Fitting a nanobody to an archaeal SCP2 domain-containing protein

A surface that mixes greasy and charged side chains poses a chemical problem: a binder gains by covering the hydrocarbon, but pays for stripping water from the charges beside it. The target here, an SCP2 domain-containing protein from Archaea, presented such a surface, with phenylalanines and isoleucines lying among glutamates and lysines across its strands and loops.

The target sequence, possibly one domain of the protein, was: MNLKNFLITLMSISLSEKSKKYVEKNKISKLFIDIKFFEETCTQIYEPFISIITNNDLKNWEKNEKVSMKNLTLYISDSFLKIFGKLDEYQLEIGGFLKKILILTNVEPIIKNICKTN

The starting binder, a nanobody, was: QVQLVESGGGLVQAEGSLRLSCLVSGDDADPYYLGWYRQAPGKQREFVARISSYDRIIYADSVRGRFTISKDNSKKTLYLQMGSLQPEDTAVYYCRLKSDGSYWGQGTQVTVSS

The predicted pose of the binder on its target:
Amino acid sequence: MNLKNFLITLMSISLSEKSKKYVEKNKISKLFIDIKFFEETCTQIYEPFISIITNNDLKNWEKNEKVSMKNLTLYISDSFLKIFGKLDEYQLEIGGFLKKILILTNVEPIIKNICKTN
Amino acid sequence: QVQLVESGGGLVQAEGSLRLSCLVSGDDADPYYLGWYRQAPGKQREFVARISSYDRIIYADSVRGRFTISKDNSKKTLYLQMGSLQPEDTAVYYCRLKSDGSYWGQGTQVTVSS
Repeated sequence: MNLKNFLITLMSISLSEKSKKYVEKNKISKLFIDIKFFEETCTQIYEPFISIITNNDLKNWEKNEKVSMKNLTLYISDSFLKIFGKLDEYQLEIGGFLKKILILTNVEPIIKNICKTN
Repeated sequence: QVQLVESGGGLVQAEGSLRLSCLVSGDDADPYYLGWYRQAPGKQREFVARISSYDRIIYADSVRGRFTISKDNSKKTLYLQMGSLQPEDTAVYYCRLKSDGSYWGQGTQVTVSS
């Protein structure tokens, strides 16, 4: 077994101190990792987005790629995998503006300019 | 119910500066970004700047380097610091909160004299 290949196949979740407290306080056990698409005139943006899964019916999620730790499972959308691929690590932090939200800090949005460059 | 109120517009000479504010009141579950847009007479509303919930900022090419978007979460306020203003920047400036739908302010007039 190649040690490099073994390390590449390991997927993990990293929570900041703020995100650990948030997850515990709100009793969050399941998250959906997805994307949002935005378009402004000449700019297309594919941005990571995390939502909380509150429905215990796992049939909706059973075909999704998943990453687990003791008390938290991430379900990864097909769209996220297509755009960003599999990550070795999912680094979670607290962000937001009006309300606190979970954000993914180790993935940059993909920004495309779709206007002519002359 | 979300309400956006812009302020800080006015008349300024070319090369001058203004700071726009947008006070956000009410509640929205999952805002994706806050942004500034502007509309000059006879033109379509155009994008100026946005800041996402990930604190990632995008500027229109026409304002990059001259304008700075920022936010203050404790004051529920979005800012646009406008520097090196030119007559072409004359417009009504609108604040936008993008969630599943959009909320818009009523706008604030910025007039840049030559």

All structures and outcomes described here were predicted by computer, and none has been tested in the laboratory. Residues are numbered sequentially along each chain, without an antibody numbering scheme. Every mutation was made in the binder, and each mutant was built from and compared with the running best, initially the starting design.

The first mutant combined Ser53→Arg, Arg56→Gln and Ile58→Leu in CDR2, the second complementarity-determining region. Ser53 had shared a backbone hydrogen bond with target Gly96. Arg56 had formed a salt bridge with target Glu108, bonded to the Val107 backbone and touched Pro109, while Ile58 lay against target Ile45 and Ile111. Predicted binding was reduced. Arg53 reached target Ile101, but Gln56 kept only Pro109 and Leu58 only Ile45. The lost polar contacts may have mattered, although no single mutation could be blamed.

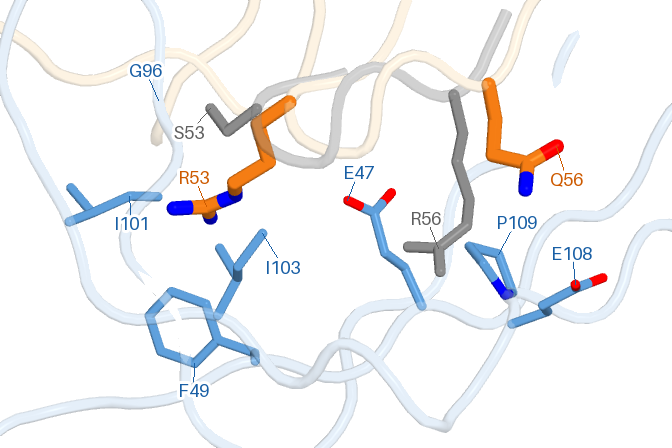
Arg56→Gln and Ser53→Arg are shown with target Gly96, Ile101, Glu108 and Pro109, with old side chains gray, new ones orange and target residues blue. Each close-up shows one of several predicted models, with close polar atoms joined by dashes; a bond that most other predictions lack is treated as absent in the text.

Tyr32→Phe and Leu34→Phe in CDR1 were tried with Arg50→Ser in CDR2. Tyr32 had hydrogen-bonded to target Lys36 and rested on Phe38 and Phe49, Leu34 had touched target Phe97, and Arg50 had covered target Ile45 while pairing with Glu47. The modelled interaction got weaker. Phe34 still met Phe97, but Phe32, lacking a hydroxyl, lost the hydrogen bond and also left Phe38. Ser50 made no lasting contact, probably because it was too short.

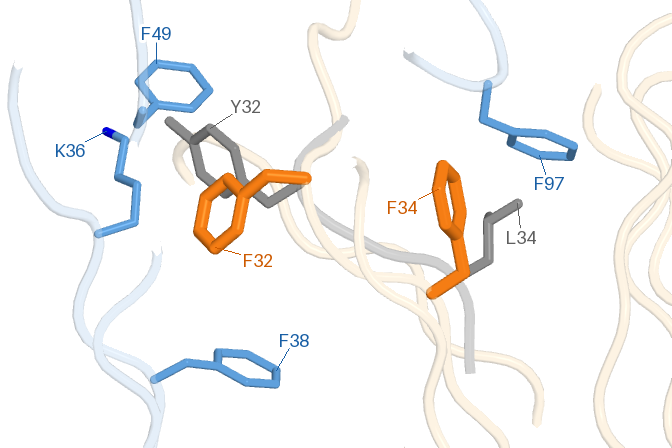
Tyr32→Phe and Leu34→Phe are shown with target Lys36, Phe38, Phe49 and Phe97.

Another mutant carried Ala29→Trp, Tyr33→Ile and Arg50→Gln. Ala29 had only grazed target Lys99, Tyr33 had contacted target Phe38 and hydrogen-bonded to Glu40, and Arg50 had engaged target Ile45 and Glu47. Predicted binding was greatly reduced. The binder could not be placed reliably on the target, so contacts offered no explanation.

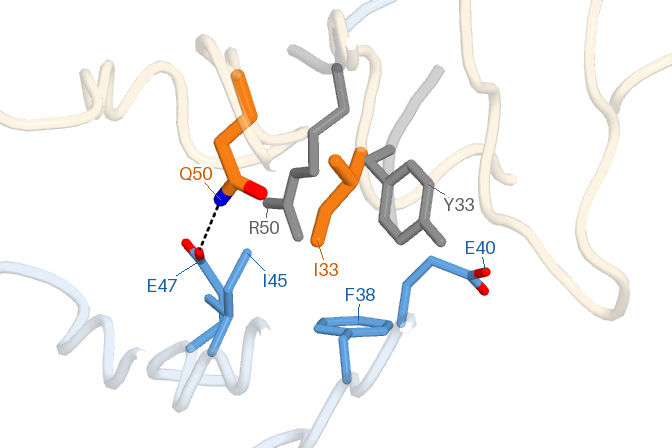
Arg50→Gln and Tyr33→Ile are shown with target Phe38, Glu40, Ile45 and Glu47.

Ala29→Gln, Arg50→Met and Ser102→Asp came next. Of the old residues, only Arg50 had substantial contacts, with target Ile45 and Glu47. Predicted binding improved, and this mutant became the running best. Met50 kept the Ile45 contact without the salt bridge, while binder Ser53 and Tyr54 picked up contacts with Glu47. Gln29 remained marginal, and Asp102, in CDR3, had no steady partner. An uncharged, flexible methionine plausibly suited the neighbouring isoleucine, but its effect was not isolated.

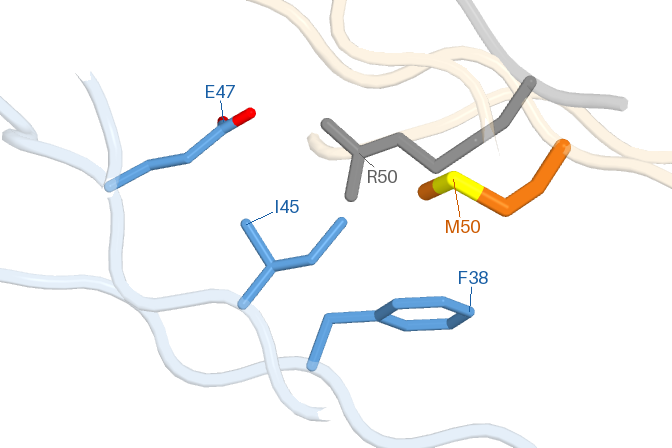
Arg50→Met is shown with target Phe38, Ile45 and Glu47.

Tyr54→Phe, Ile58→Asn and Arg96→Phe were then combined. Tyr54 had sat among target Glu47, Pro48, Leu104 and Pro109, hydrogen-bonding to the Leu104 backbone. Ile58 had touched target Thr43 and Ile45, and Arg96 in CDR3 had paired with target Glu40. The modelled interaction became much weaker. The binder shifted, and although each new residue found nonpolar contacts, the Leu104 bond and the salt bridge disappeared. Binder framework residues Tyr37 and Phe47 also left Glu40, suggesting that the lost polar links had helped to position the nanobody.

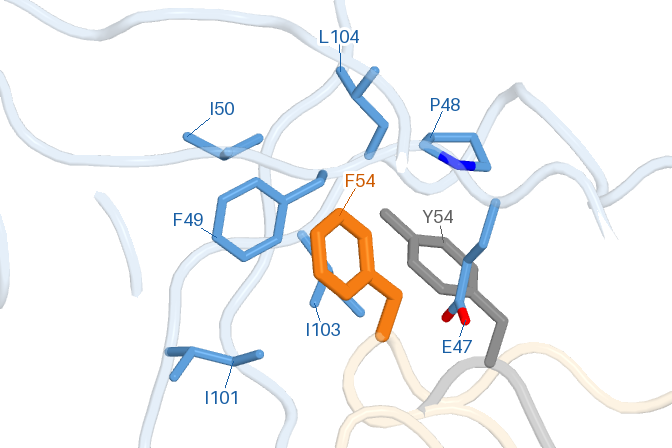
Tyr54→Phe is shown with target Glu47, Pro48, Ile103 and Leu104.

Ser52→Asn enlarged a CDR2 residue that hydrogen-bonded to target Glu47. This reduced predicted binding. Asn52 still bonded to Glu47, but binder Ser53 no longer did, and binder Arg56 left target Pro109. The larger amide may have disturbed its neighbours in the loop.

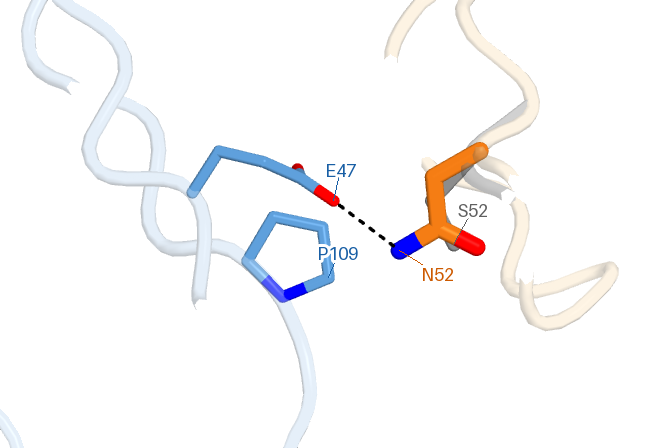
Ser52→Asn is shown with target Glu47 and Pro109, with the old binder superimposed on the new pose.

Leu34→Ile moved the branch point of a side chain that lay against target Phe97. The result was a weaker modelled interaction. Ile34 touched the same ring, so the contacts did not explain the difference.

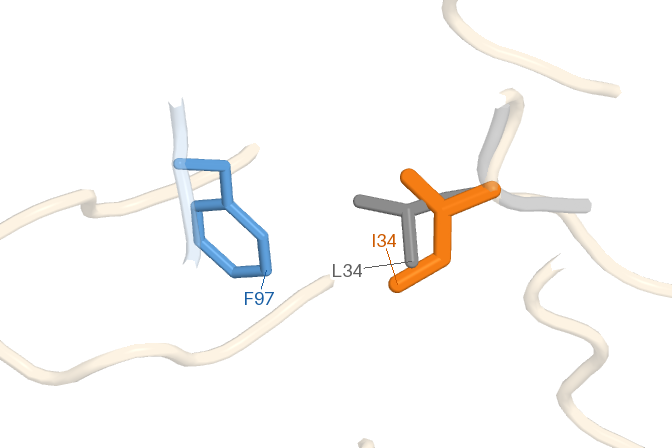
Leu34→Ile is shown with target Phe97.

Tyr33→Ile was next made alone, replacing a ring whose only partner by then was target Phe38. The modelled interaction got stronger, and the mutation joined the running best. Ile33 kept that contact, while binder Tyr32 regained Phe38 and binder Pro31 reached target Leu98. The smaller side chain may have let CDR1 settle closer. Its earlier appearance in a triple mutant had thus been a poor guide to its effect here.

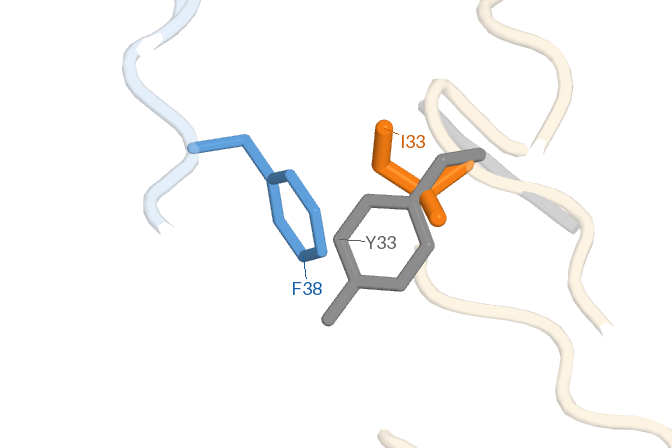
Tyr33→Ile is shown with target Phe38.

Ile58→Val trimmed a carbon from a residue touching target Thr43 and Ile111. Predicted binding was essentially unchanged, and the running best kept isoleucine. Val58 retained only Thr43, which suggested that reaching Ile111 from this position was worth little.

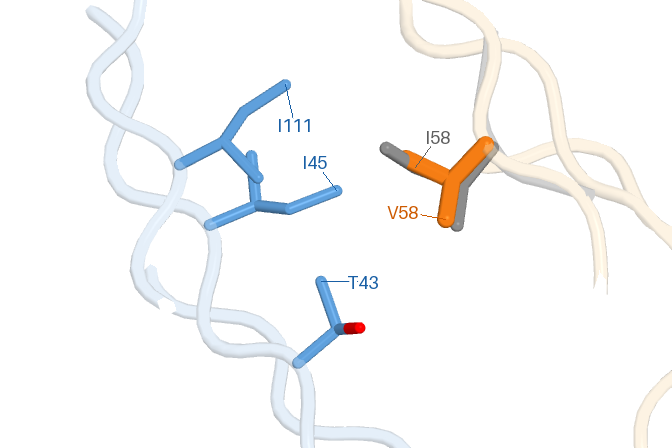
Ile58→Val is shown with target Thr43, Ile45 and Ile111.

Asp30→Tyr, Ser52→Lys and Arg56→Glu were introduced together. Asp30, in CDR1, had hydrogen-bonded to the backbone of target Phe97, Leu98 and Lys99. Ser52 had bonded to target Glu47, and Arg56 had paired with target Glu108 while lying on Pro109 and Ile111. Predicted binding was sharply reduced, and no trustworthy arrangement of the complex emerged. Losing the aspartate's hold on the loop and crowding position 52 were both possible causes.

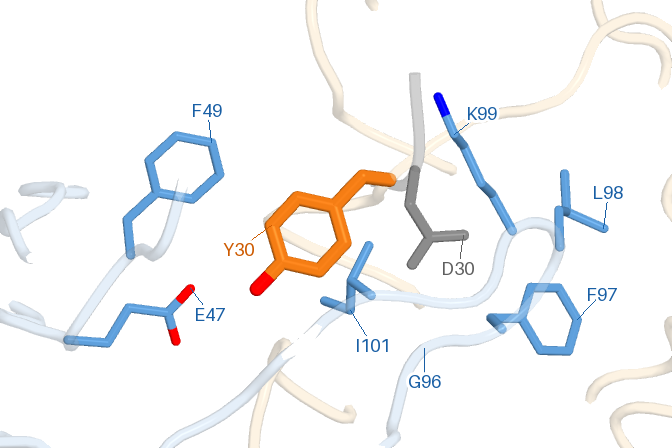
Asp30→Tyr is shown with target Gly96, Phe97, Leu98, Lys99 and Ile101.

Tyr54→Glu put an acid in place of the ring that contacted target Glu47, Pro48, Ile103, Leu104 and Pro109. The modelled interaction was far weaker. Glu54 preserved the hydrogen bond to the Leu104 backbone but lost Glu47 and Pro109, and the binder shifted, its Tyr37 and Phe47 leaving target Glu40. That bond was apparently insufficient when a charge replaced the broad aromatic surface.

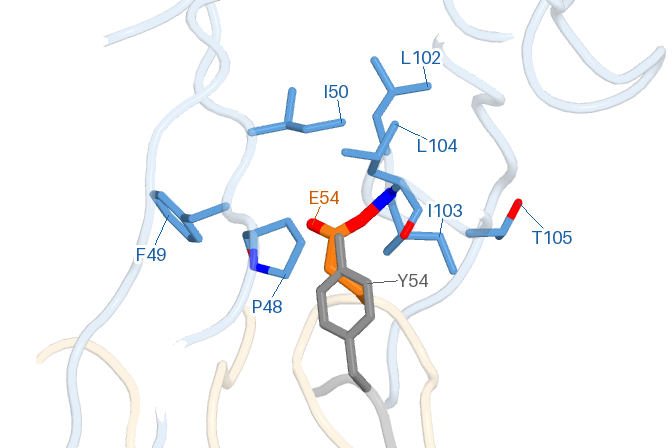
Tyr54→Glu is shown with target Pro48, Ile103, Leu104 and Thr105.

Tyr54→Asp placed a shorter acid among the same target residues. Here too, predicted binding was greatly reduced. Asp54 packed only against Ile103 and lay close to the negative charge of Glu47, and the framework again lost its contacts with target Glu40. Repulsion probably added to the cost of removing the ring.

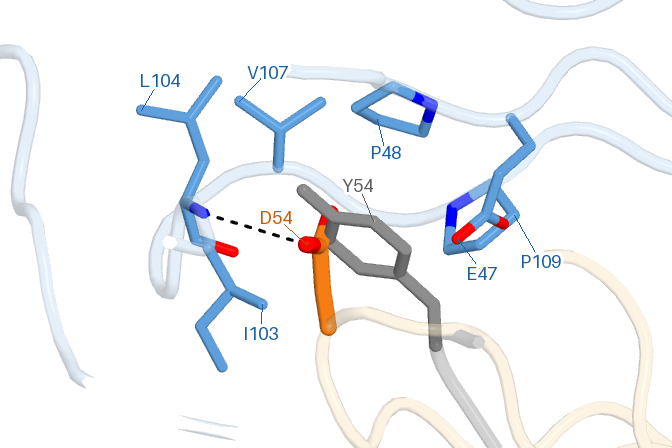
Tyr54→Asp is shown with target Glu47, Pro48, Ile103, Leu104 and Pro109.

Asp30→Phe, Ser53→Asn and Arg56→Phe replaced residues that had engaged, respectively, the target's Phe97 loop, Glu47 and Glu108. Predicted binding was about unchanged, so the running best stood. Phe30 gave up the backbone bonds but lay on target Lys99 and Ile101, Asn53 bonded to Glu47 through its own backbone, and Phe56 covered target Ile45 and Ile111. Hydrophobic packing may have offset the polar losses.

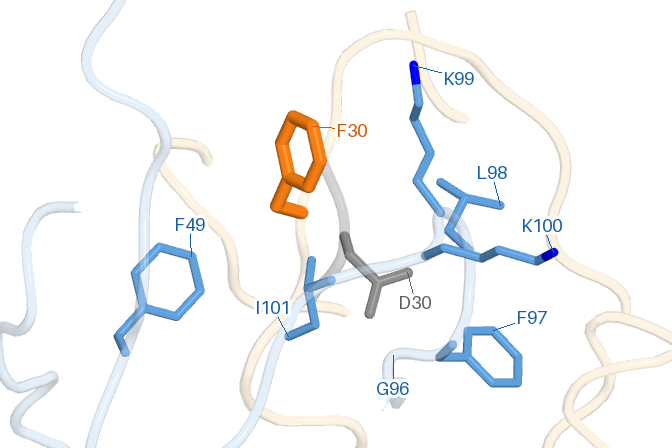
Asp30→Phe is shown with target Phe97, Leu98, Lys99 and Ile101.

The reversion Ile33→Tyr was combined with Ser52→Thr and Arg56→Glu. Ile33 had touched target Phe38, Ser52 had bonded to target Glu47, and Arg56 had bridged to target Glu108. Predicted binding improved, and all three mutations entered the running best. Tyr33 stayed on Phe38, Thr52 both bonded to and packed against Glu47, and Glu56 lay on target Pro109 and Ile111 without a salt bridge. Binder Tyr32 regained its bond to target Lys36 and its contact with Phe49, while Met50 left target Phe38 and Ile45. Threonine's extra methyl group may have helped, but the credit could not be divided.

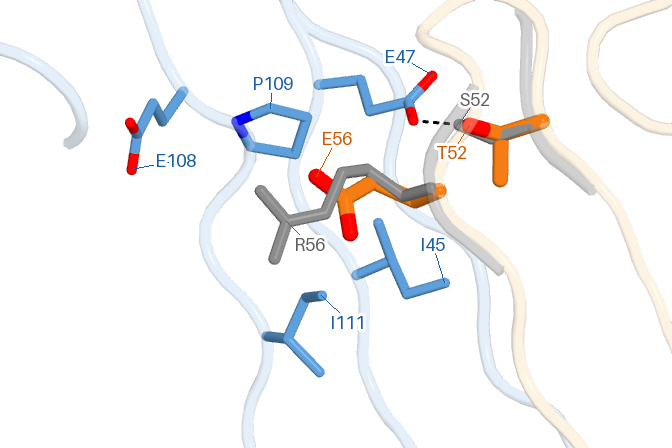
Arg56→Glu and Ser52→Thr are shown with target Glu47, Glu108, Pro109 and Ile111.

Asp28→Met, Ser53→Tyr and Glu56→Pro followed. Asp28 had merely brushed target Lys99, as Ser53 had Glu47 and Ile101, whereas Glu56 had rested on target Pro109 and Ile111. The modelled interaction weakened. Met28 made a backbone bond to Lys99, Tyr53 spread over target Gly95 to Phe97, and Pro56 added target Ile45. However, the binder shifted, and target Phe97 lost its packing with binder Val24 and its backbone bond with Asp30. The new contacts seemingly came at the expense of better ones.

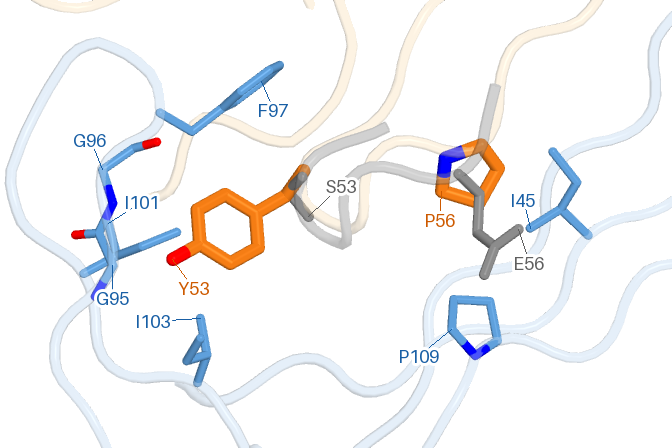
Ser53→Tyr and Glu56→Pro are shown with target Ile45, Gly95, Gly96, Phe97, Pro109 and Ile111.

Glu56→Lys reversed the charge of the side chain lying on target Pro109 and Ile111. It left predicted binding practically unchanged and was not carried forward. Lys56 kept both contacts and added a salt bridge to target Glu108, whose attraction perhaps only repaid the cost of displacing water.

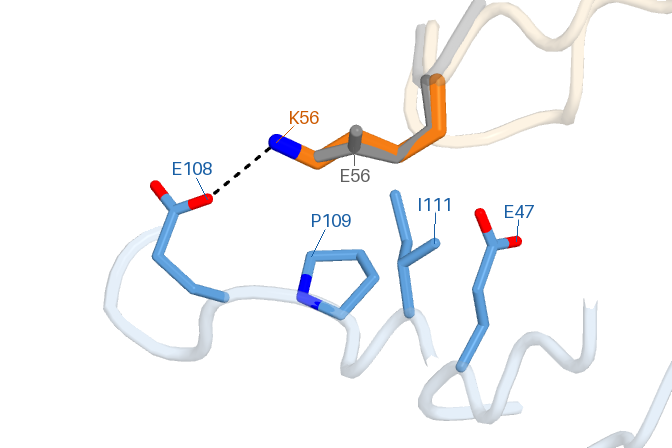
Glu56→Lys is shown with target Glu47, Glu108, Pro109 and Ile111.

Tyr32→Trp, Thr52→Asn and Glu56→Asp were made together. Tyr32 had bonded to target Lys36 and touched Phe38 and Phe49, Thr52 had held target Glu47, and Glu56 had contacted target Pro109 and Ile111. The modelled interaction got much weaker. Trp32 kept only packing against Lys36, Asn52 kept only its hydrogen bond, and Asp56 retained both partners. Binder Tyr54 switched its bond from the backbone of target Leu104 to that of Pro48. A poorly fitting indole may have contributed, as may Asn52, which had been unfavourable alone.

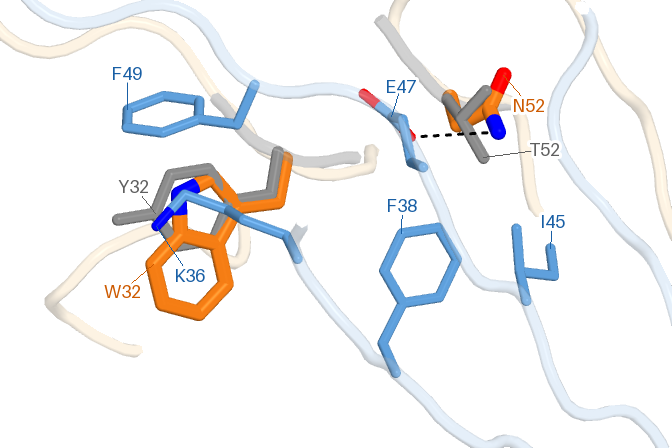
Tyr32→Trp and Thr52→Asn are shown with target Lys36, Phe38, Glu47 and Phe49.

The best design overall therefore differed from the start by Ala29→Gln, Arg50→Met, Ser52→Thr, Arg56→Glu and Ser102→Asp. Its predicted binding was greatly improved, and its interface was modelled with confidence.

Its sequence was: QVQLVESGGGLVQAEGSLRLSCLVSGDDQDPYYLGWYRQAPGKQREFVAMITSYDEIIYADSVRGRFTISKDNSKKTLYLQMGSLQPEDTAVYYCRLKSDGDYWGQGTQVTVSS

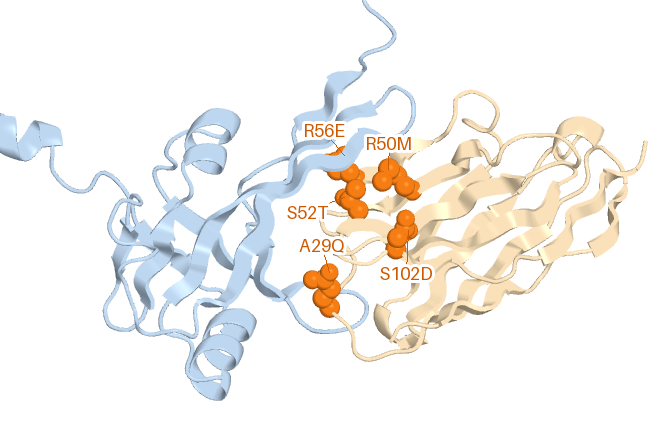
The final complex is shown with the target pale blue, the binder pale orange and the side chains that differ from the start as orange spheres.

The predictions favoured a binder with Tyr54 set among target Glu47, Pro48, Ile103, Leu104 and Pro109, supplying both an aromatic surface and a hydrogen bond. Nearby, they favoured a small hydroxyl-bearing residue at binder position 52 to meet Glu47. In the best design, the target's Phe97 loop was held by the binder's nonpolar Val24, Pro31 and Leu34 and by hydrogen bonds from Asp30 and Asn73. Binder Tyr32 spanned target Lys36, Phe38 and Phe49, with tyrosine or isoleucine serving beside it at position 33. Target Glu40 was surrounded by binder Tyr37, Phe47, Met50 and Arg96.

The predictions tolerated either charge at binder position 56, where packing on target Pro109 and Ile111 persisted, and either isoleucine or valine at 58. They argued most clearly against acids at 54, and also against asparagine at 52 and isoleucine at 34. More generally, they favoured preserving the binder's seat on target Glu40 and Phe97 over collecting extra contacts that displaced it.